# Fitting an antibody to a YlbF family regulator

How can an antibody grip a largely helical surface where oily side chains lie among charged and polar ones? It must bury the oily groups while replacing the hydrogen bonds that polar groups make with water. That is the problem posed by this target, a YlbF family regulator from Verrucomicrobiota.

Target sequence: MDTGLESGPVLEKTIELCEAIVSQPAFAALRRDIDTFMGDNEAMQLYRDVAEKGQELSFKQQSGAGLTLEDISSFEQQRENLLRNNVARAFIEAQQQLNRVQQNVTRYINKTFELGRVPGPEDFGSCGPECSCGG

Starting antibody Fv: VH: EVQLVESGGGLVQPGRSLRLSCTASGFSLDSYTMDWVRQAPGKGLEWVAEIHNKSSRYHTEYAESVKGRFTISRDDSKSIVYLQMNSLRTEDTALYYCTRGEFDIDDFLALIPKYVWGKGTTVTVSS VL: DIQMTQSPSSVSASVGDRVTITCRASQSISSYLNWYQQKPGKAPKLLIYKASSLQSGVPSRFSGSGSGTDFTLTISSLQPEDFASYFCQQLSKAPYTFGGGTKVEME

Structure prediction before any mutation:
């Protein structure tokens, strides 16, 4: 028997949330940045190179080998080069913003389960990233 | 349980020397880069020295403020990292921490070092 | 080397207050910044990594924000155990330098 917690009214409100996200002008800008990246072979290759290097270093550390100065310096240089590519940087920033939206939604849901009531802003730590709460 | 325990701190006069030790337990020291970081009373943290593992030929690096006076070394068989501090000055007065570097990997672009910290040992340089 | 300027150097606050601490980097560090809490006589404790990711076991009243050069740590409702010093550290390029620290004291 369905409890109703994951369907019916909850599903309807979830769809409304998704509609609200998609309708924001900021979301359209993030999508354009992602689409631009997906069409840019140079930016995509820079991203893959850094991601592959990071995975190699992670495996090396997990295998018990220490990371050398060259390992670290090379990774940091590749990451800096990636971030100098405007298309790649915009993609990374867009992904971070989308992840932050998801984290904020999850924080409200988790706090609701914890408190047993709808949380207010005072139940959380901040106004959000880059929020200026006045002077 | 991973632990770092520093020892060898104390009160010394300017111009004298002191040797700090960092004893590691709960892990194999020989796989890790190790650092010394210090904190003067009421001040922020200052990186002091770093020694890499055997595969990096024990390469060392030093903060400019201590270069030529301090020497970092390690004995992997005893699981100990050392900091030999020569020509001590009053501005070297601090709580000295030993740290173990470890990278946390959450999306491969965020290969960010996360340190395990020791308890610290106090060095006081005064007349 | 990348310089980290942290402010304020100290703040007097009461239980329940919102406390905000900032760090500024001398050049872009993207999001590669950690926040630490340190109590007297104890080693630093990681609170936030990658500017905004909460370390496991850290209360949700702590949050971090920012990217590029300007970063903020916020404690939404100060608790008695939060009176301590707080430090940022950049992790974009070695040497991984620290901010000067902020001491949060009971008013």
């Amino acid at each position: 028997m369905d409890t109703g917690l994951e369907s019916g009214p909850v599903l309807e409100k979830t769809i409304e949330l998704c509609e609200a996200i998609v309708s924001q002008p900021a979301f359209a800008a993030l999508r354009r940045d992602i689409d631009t990246f997906m069409g840019d072979n140079e930016a995509m290759q820079l991203y893959r190179d850094v991601a592959e290097k990071g995975q190699e270093l992670s495996f090396k550390q997990q295998s018990g080998a220490g990371l050398t100065l060259e390992d670290i310096s090379s990774f940091e240089q590749q990451r800096e080069n990636l971030l100098r590519n405007n298309v790649a940087r915009a993609f990374i920033e867009a992904q971070q913003q989308l992840n932050r939206v998801q984290q904020n939604v999850t924080r409200y849901i988790n706090k609701t389960f914890e408190l047993g009531r709808v949380p207010g802003p005072e139940d959380f730590g901040s106004c959000g990233p880059e929020c200026s709460c006045g002077g | 349980e991973v632990q770092l325990v520093e020892s060898g701190g104390g009160l010394v006069q300017p111009g004298r020397s002191l040797r700090l030790s960092c004893t590691a337990s709960g892990f194999s020291l020989d796989s890790y880069t190790m650092d010394w970081v210090r904190q003067a009373p009421g001040k922020g943290l200052e990186w002091v020295a770093e020694i890499h593992n055997k595969s990096s030929r024990y390469h060392t690096e030093y903060a400019e403020s201590v270069k030529g006076r301090f020497t970092i070394s390690r004995d992997d068989s005893k699981s100990i990292v050392y900091l030999q501090m020569n020509s001590l000055r009053t501005e070297d007065t601090a709580l000295y921490y030993c740290t173990r570097g470890e990278f946390d990997i959450d999306d491969f672009l965020a290969l960010i070092p996360k340190y395990v910290w020791g308890k610290g040992t106090t060095v006081t340089v005064s007349s | 080397d990348i310089q980290m300027t942290q402010s304020p150097s100290s703040v007097s606050a009461s239980v329940g207050d919102r406390v905000t601490i900032t760090c500024r980097a001398s050049q872009s560090i993207s999001s590669y910044l950690n926040w630490y809490q340190q109590k007297p006589g104890k080693a630093p404790k990681l609170l936030i990594y990658k500017a905004s990711s909460l370390q496991s076991g850290v209360p949700s009243r702590f949050s971090g924000s920012g990217s590029g050069t300007d970063f903020t740590l916020t404690i939404s409702s100060l608790q008695p155990e939060d009176f301590a010093s707080y430090f940022c550290q950049q992790l974009s390029k070695a040497p991984y330098t620290f901010g000067g620290g902020t001491k949060v004291e009971m008013e």

All structures and effects of edits described here come from computer predictions, not measurements. H: and L: mark the antibody's heavy and light chains, and unprefixed residues belong to the target. Numbering is sequential along each chain. Each variant is built on the current lead, the best design so far.

## H:Asp107Glu

Is predicted binding lost with H:Asp107Glu? No, it is gained, and this variant becomes the current lead. The starting antibody has no reliable placement on the target, whereas this one docks with its new glutamate, in the CDR-H3 loop, hydrogen-bonded to Asn99. The extra methylene plausibly brings the same charge within reach.

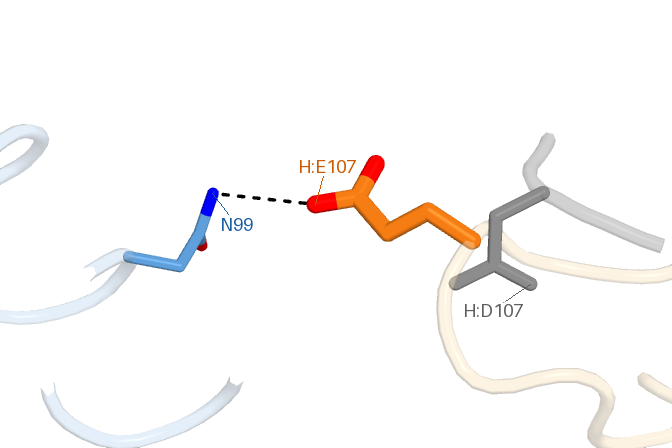
H:Asp107Glu beside Asn99, with the old side chain gray, the new one orange and target residues blue. These views use one predicted model apiece and draw its polar contacts as dashes; a bond that most other predictions lack is treated as absent in the text.

## H:Phe108Leu, L:Ser53Gln and L:Ser56Phe

Good or bad for predicted binding: H:Phe108Leu with L:Ser53Gln and L:Ser56Phe? Bad, so all are dropped. In CDR-H3, H:Phe108 lies against Gln95, Gln96 and Asn99 and makes a backbone hydrogen bond to Arg79. Neither CDR-L2 serine has a steady contact. The variant no longer docks convincingly, and no single edit can be blamed.

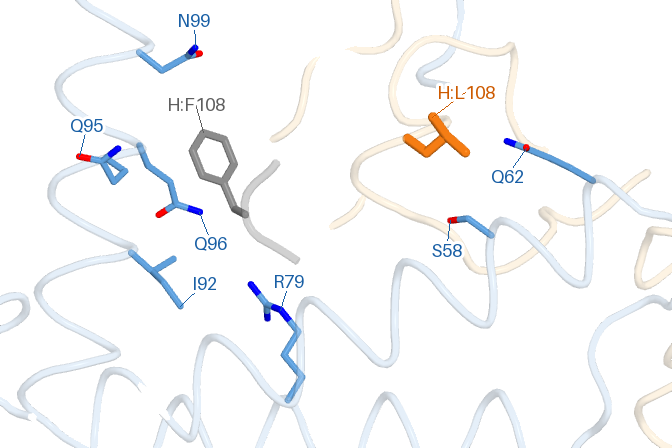
H:Phe108Leu laid onto the earlier design's pose, near Arg79, Gln95, Gln96 and Asn99.

## H:Glu102Arg, H:Phe103Leu and L:Lys93Pro

Do H:Glu102Arg, H:Phe103Leu and L:Lys93Pro compromise modelled binding relative to the current lead? Yes, severely, and they are discarded. In CDR-H3, H:Glu102 rests on Gln61, while H:Phe103 bonds to Gln61 through its backbone and covers Leu67 and Ile72. L:Lys93, in CDR-L3, grazes Glu76. The variant's placement is uncertain, and the reversed charge, missing ring or rigid proline could each contribute.

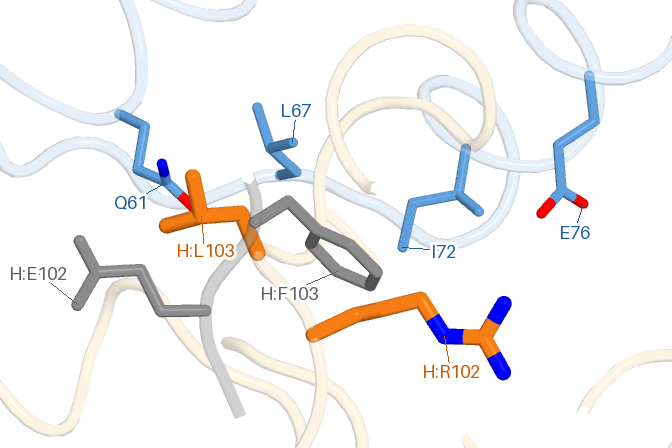
H:Phe103Leu and H:Glu102Arg laid onto the earlier design's pose, with Gln61, Leu67, Ile72 and Glu76.

## H:Phe103Leu

Does H:Phe103Leu alone do anything to binding at all? Yes, it is predicted to weaken it, and phenylalanine stays. The defined fit against Gln61, Leu67 and Ile72 gives way to uncertain docking. Leucine is also hydrophobic, so the ring's size or flat face probably matters.

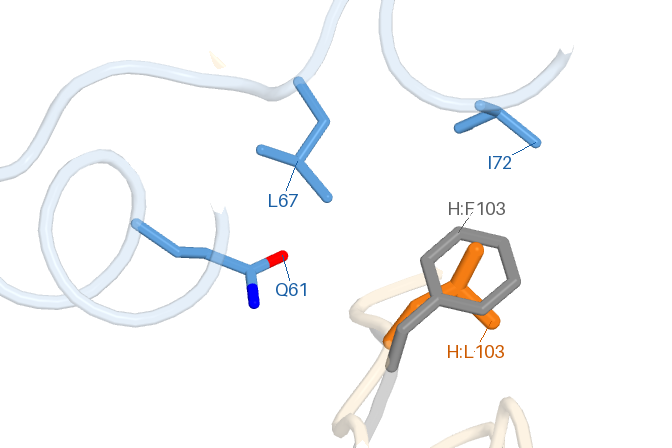
H:Phe103Leu with Gln61, Leu67 and Ile72.

## H:Asp104Tyr

Should we worry that H:Asp104Tyr might wreck binding? No, it is expected to enhance it, and it joins the current lead. This CDR-H3 aspartate has no steady partner, and tyrosine only brushes Gln61. The antibody shifts, bringing L:Ser67 against Arg100. The local contacts do not readily explain the gain.

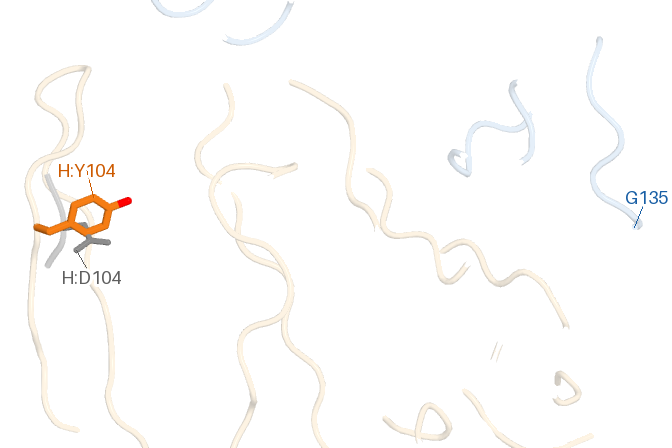
H:Asp104Tyr with the target's Gly135.

## H:Phe103Tyr

Is binding lost with H:Phe103Tyr? No, it is predicted to be preserved, but without a gain the edit is set aside. Tyrosine keeps the backbone bond to Gln61 and the Ile72 contact, and reaches Leu67, which phenylalanine now misses. The pose shifts, separating H:Leu111 from Glu76, L:Ser67 from Arg100 and L:Thr74 from Gly125. Gains and losses may cancel.

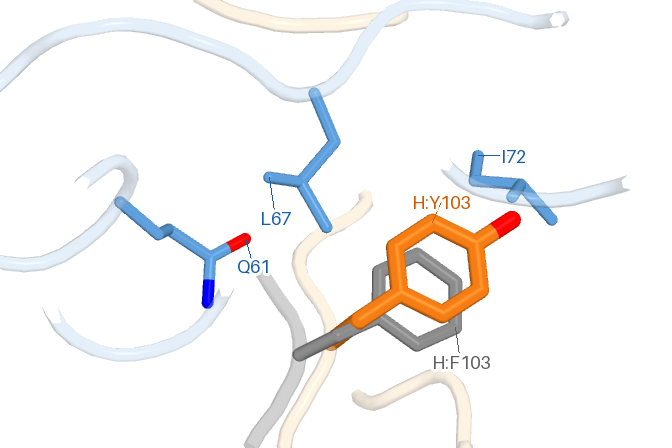
H:Phe103Tyr with Gln61, Leu67 and Ile72.

## H:Leu111Val

Good or bad for predicted binding: H:Leu111Val? Very bad, so leucine stays. This CDR-H3 residue nestles against Ile72, Phe75 and Glu76, and with valine no dependable pose emerges. Shorter and branched nearer the backbone, valine probably cannot fill the same space.

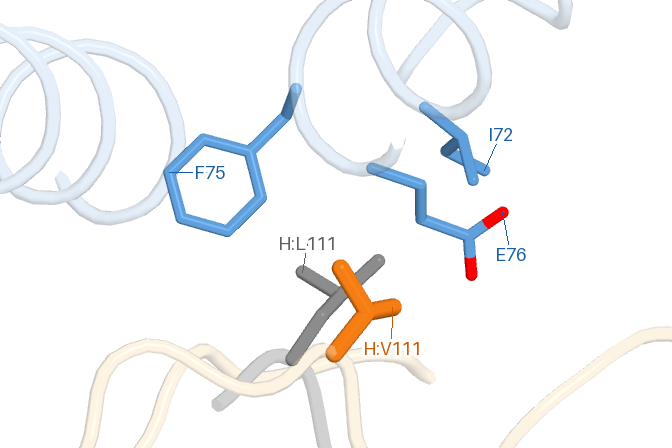
H:Leu111Val with Ile72, Phe75 and Glu76.

## H:Ser31Ala, H:Phe108Leu and H:Ala110Leu

Do H:Ser31Ala, H:Phe108Leu and H:Ala110Leu compromise modelled binding? Yes, greatly, and the current lead stands. The edits remove the CDR-H1 hydroxyl that bonds to Gly64's backbone, take away the ring lying on Gln95, Gln96 and Asn99, and enlarge a CDR-H3 alanine that skims Arg79. Docking becomes unreliable. Crowding near Arg79 is one possible cause, though it is not tested separately.

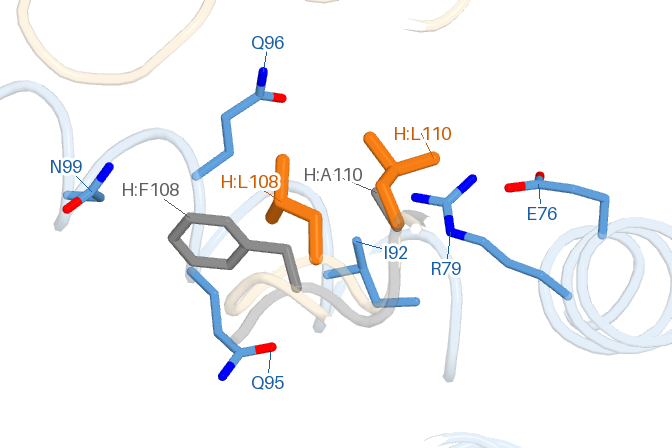
H:Phe108Leu and H:Ala110Leu near Glu76, Arg79, Gln95, Gln96 and Asn99.

## L:Ser30Thr

Does L:Ser30Thr do anything to binding at all? Not really: it is predicted to be neutral and is not kept. This CDR-L1 serine just reaches Gln96, threonine finds no steady partner, and L:Ser67 leaves Arg100. These contacts appear to contribute little.

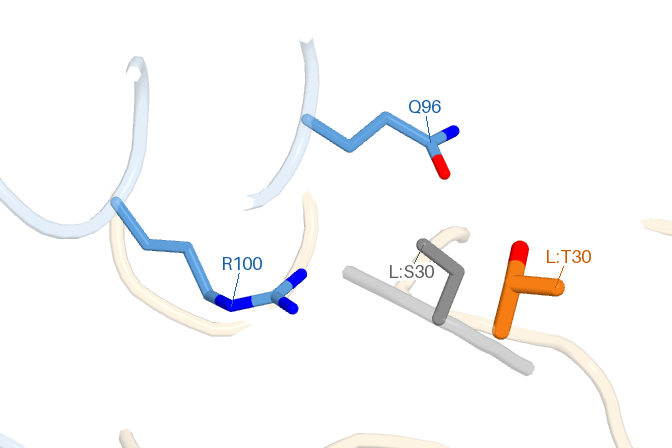
L:Ser30Thr with Gln96 and Arg100.

## H:Ser56Asp, H:Phe103Tyr and H:Phe108Leu

Should we fear for binding with H:Ser56Asp, H:Phe103Tyr and H:Phe108Leu? No, they seem to leave predicted binding alone, and the current lead is unchanged. In CDR-H2, aspartate turns serine's glancing contact with Thr68 and Leu69 into close packing and hydrogen-bonds to Leu69's backbone. H:Tyr103 adds Leu67. H:Leu108 keeps Arg79 and Gln96 but trades Gln95 and Asn99 for Ile92. Elsewhere, H:Leu111 loses Glu76 and L:Ser67 loses Arg100. Leucine at H:108 is thus tolerated in this company, perhaps through compensation.

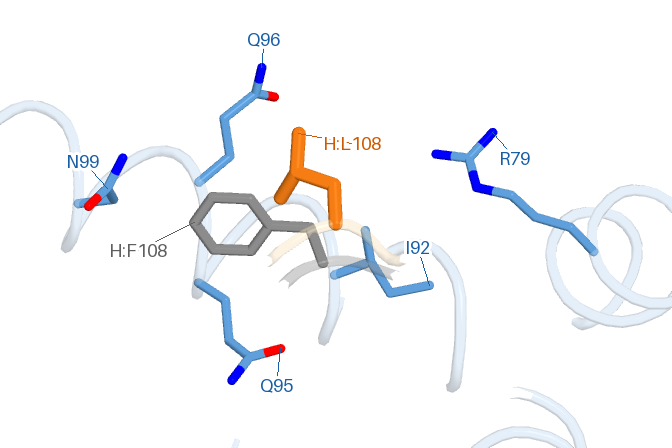
H:Phe108Leu with Arg79, Ile92, Gln95, Gln96 and Asn99.

## H:Asn53Leu and H:Ser56Asp

Is predicted binding lost with H:Asn53Leu and H:Ser56Asp? No, it improves, and both CDR-H2 edits are carried forward. Asparagine only skirts Gly66, Leu67 and Thr68, whereas leucine settles onto Gly66 and Thr68. Aspartate again presses on Thr68 and Leu69 and bonds to the latter's backbone, while L:Ser67 leaves Arg100. Glycine lets a nonpolar side chain approach closely, and a carboxylate suits a backbone NH, so either edit or both may help.

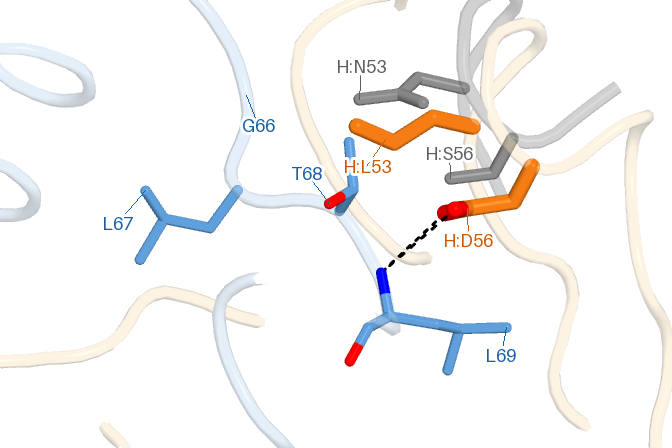
H:Ser56Asp and H:Asn53Leu with Gly66, Leu67, Thr68 and Leu69.

## H:Ser31Ala, H:Phe103Tyr and H:Tyr115Phe

Good or bad for predicted binding: H:Ser31Ala with H:Phe103Tyr and H:Tyr115Phe? Good, and this variant becomes the current lead. Alanine exchanges serine's bond to Gly64 for light contact with Gly64, Ala65 and Gly66. H:Tyr103 again adds Leu67, and neither ring at H:115, in CDR-H3, steadily meets the target. L:Ser60 gains a backbone hydrogen bond to Lys111. H:Phe103Tyr alone is neutral in an earlier lead, so the credit stays with the combination.

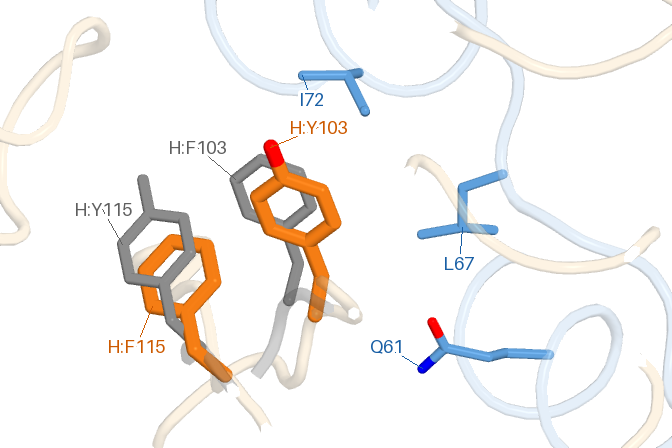
H:Phe103Tyr and H:Tyr115Phe, with Gln61, Leu67 and Ile72.

## H:Ile105Leu

Does H:Ile105Leu compromise modelled binding relative to the current lead? No, it roughly matches it, and isoleucine stays. Both isomers sit against Gly54 and Phe75, suggesting that this CDR-H3 position accepts either branching pattern.

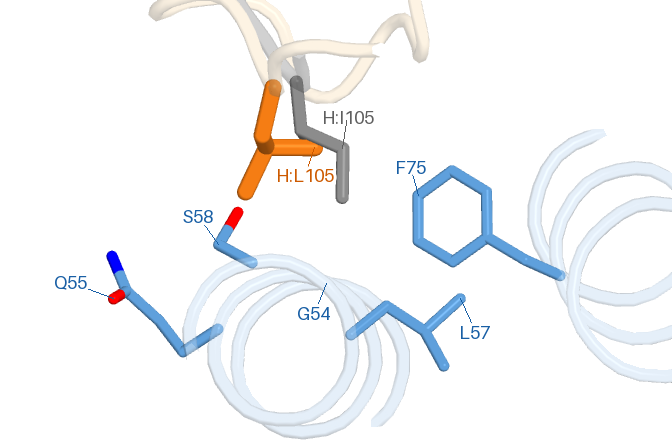
H:Ile105Leu near Gly54, Leu57, Ser58 and Phe75.

## H:Leu111Tyr

Does H:Leu111Tyr do anything to binding at all? Yes, it is predicted to weaken it sharply, and it is rejected. Tyrosine keeps Ile72 and Phe75 and reaches Leu67, but H:Tyr103 loses its own Leu67 contact. The larger ring may crowd that neighbor or push a hydroxyl into oily surroundings.

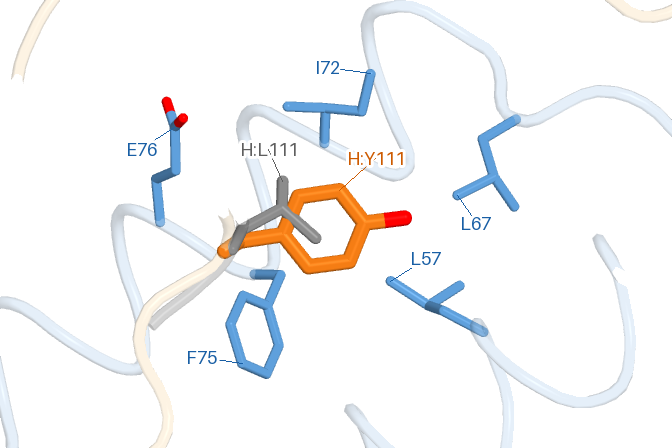
H:Leu111Tyr near Leu57, Leu67, Ile72 and Phe75.

## H:Ala110Gly and H:Leu111Trp

Should we worry that H:Ala110Gly and H:Leu111Trp might wreck binding? Yes, it is predicted to worsen greatly, and neither is kept. Glycine grazes Arg79 as alanine does, while tryptophan adds Leu57 and Leu67 to leucine's partners. The antibody shifts: L:Tyr32 meets Arg79, but H:Phe108 loses its backbone bond to that residue, and L:Ser60 loses its backbone bond to Lys111 and its bond to Glu114. Excess bulk is a plausible cause, although glycine may also loosen the loop.

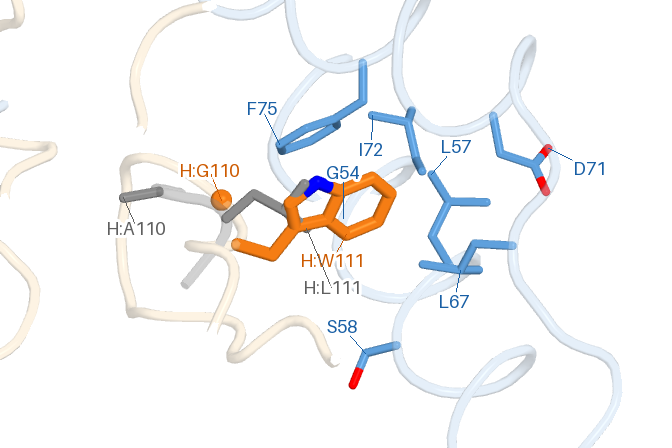
H:Leu111Trp and H:Ala110Gly, with Leu57, Leu67, Ile72 and Phe75.

## The resulting antibody

The best design overall carries H:Ser31Ala, H:Asn53Leu, H:Ser56Asp, H:Phe103Tyr, H:Asp104Tyr, H:Asp107Glu and H:Tyr115Phe. Its interface is confidently modelled, and its predicted binding is far better than the starting antibody's.

Final sequence: VH: EVQLVESGGGLVQPGRSLRLSCTASGFSLDAYTMDWVRQAPGKGLEWVAEIHLKSDRYHTEYAESVKGRFTISRDDSKSIVYLQMNSLRTEDTALYYCTRGEYYIDEFLALIPKFVWGKGTTVTVSS VL: DIQMTQSPSSVSASVGDRVTITCRASQSISSYLNWYQQKPGKAPKLLIYKASSLQSGVPSRFSGSGSGTDFTLTISSLQPEDFASYFCQQLSKAPYTFGGGTKVEME

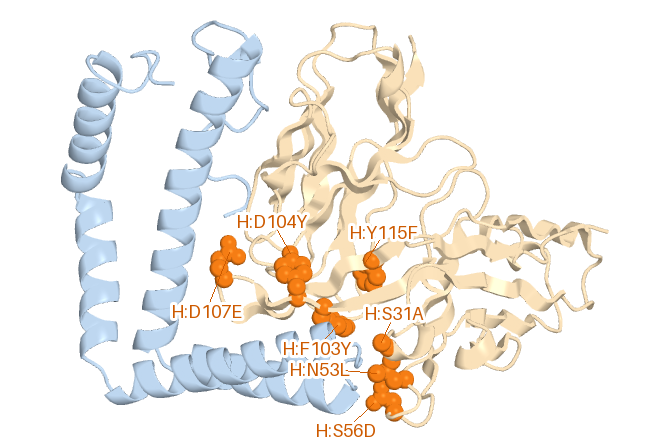
The final complex, with the target pale blue, the antibody pale orange and side chains that differ from the start as orange spheres.

## What this target wants from a binder

The predictions favor a CDR-H3 that lays well-sized hydrophobic groups against the target's helices. That means an aromatic ring at H:103 over Leu67 and Ile72, isoleucine or leucine at H:105 by Gly54 and Phe75, and leucine at H:111 against Ile72 and Phe75. H:Phe108 covers Gln95, Gln96 and Asn99, the unedited H:Leu109 covers Tyr47, Val50 and Ala51, and both bond to Arg79 through their backbones. Glutamate at H:107 and tyrosine at H:104 are each favored over aspartate.

Around this core, the predictions favor pairing H:Leu53 with H:Asp56 along the stretch from Gly66 to Leu69, where H:His52 and H:His59 also meet Leu69. The light-chain framework reaches Lys111, Glu114, Glu122, Gly125 and Cys127, though no edit tests those contacts directly.

The predictions argue against replacing the ring at H:103 with leucine, and against shrinking or enlarging H:Leu111. A bigger side chain there touches more of the target yet fares much worse, so fit appears to matter more than added contact.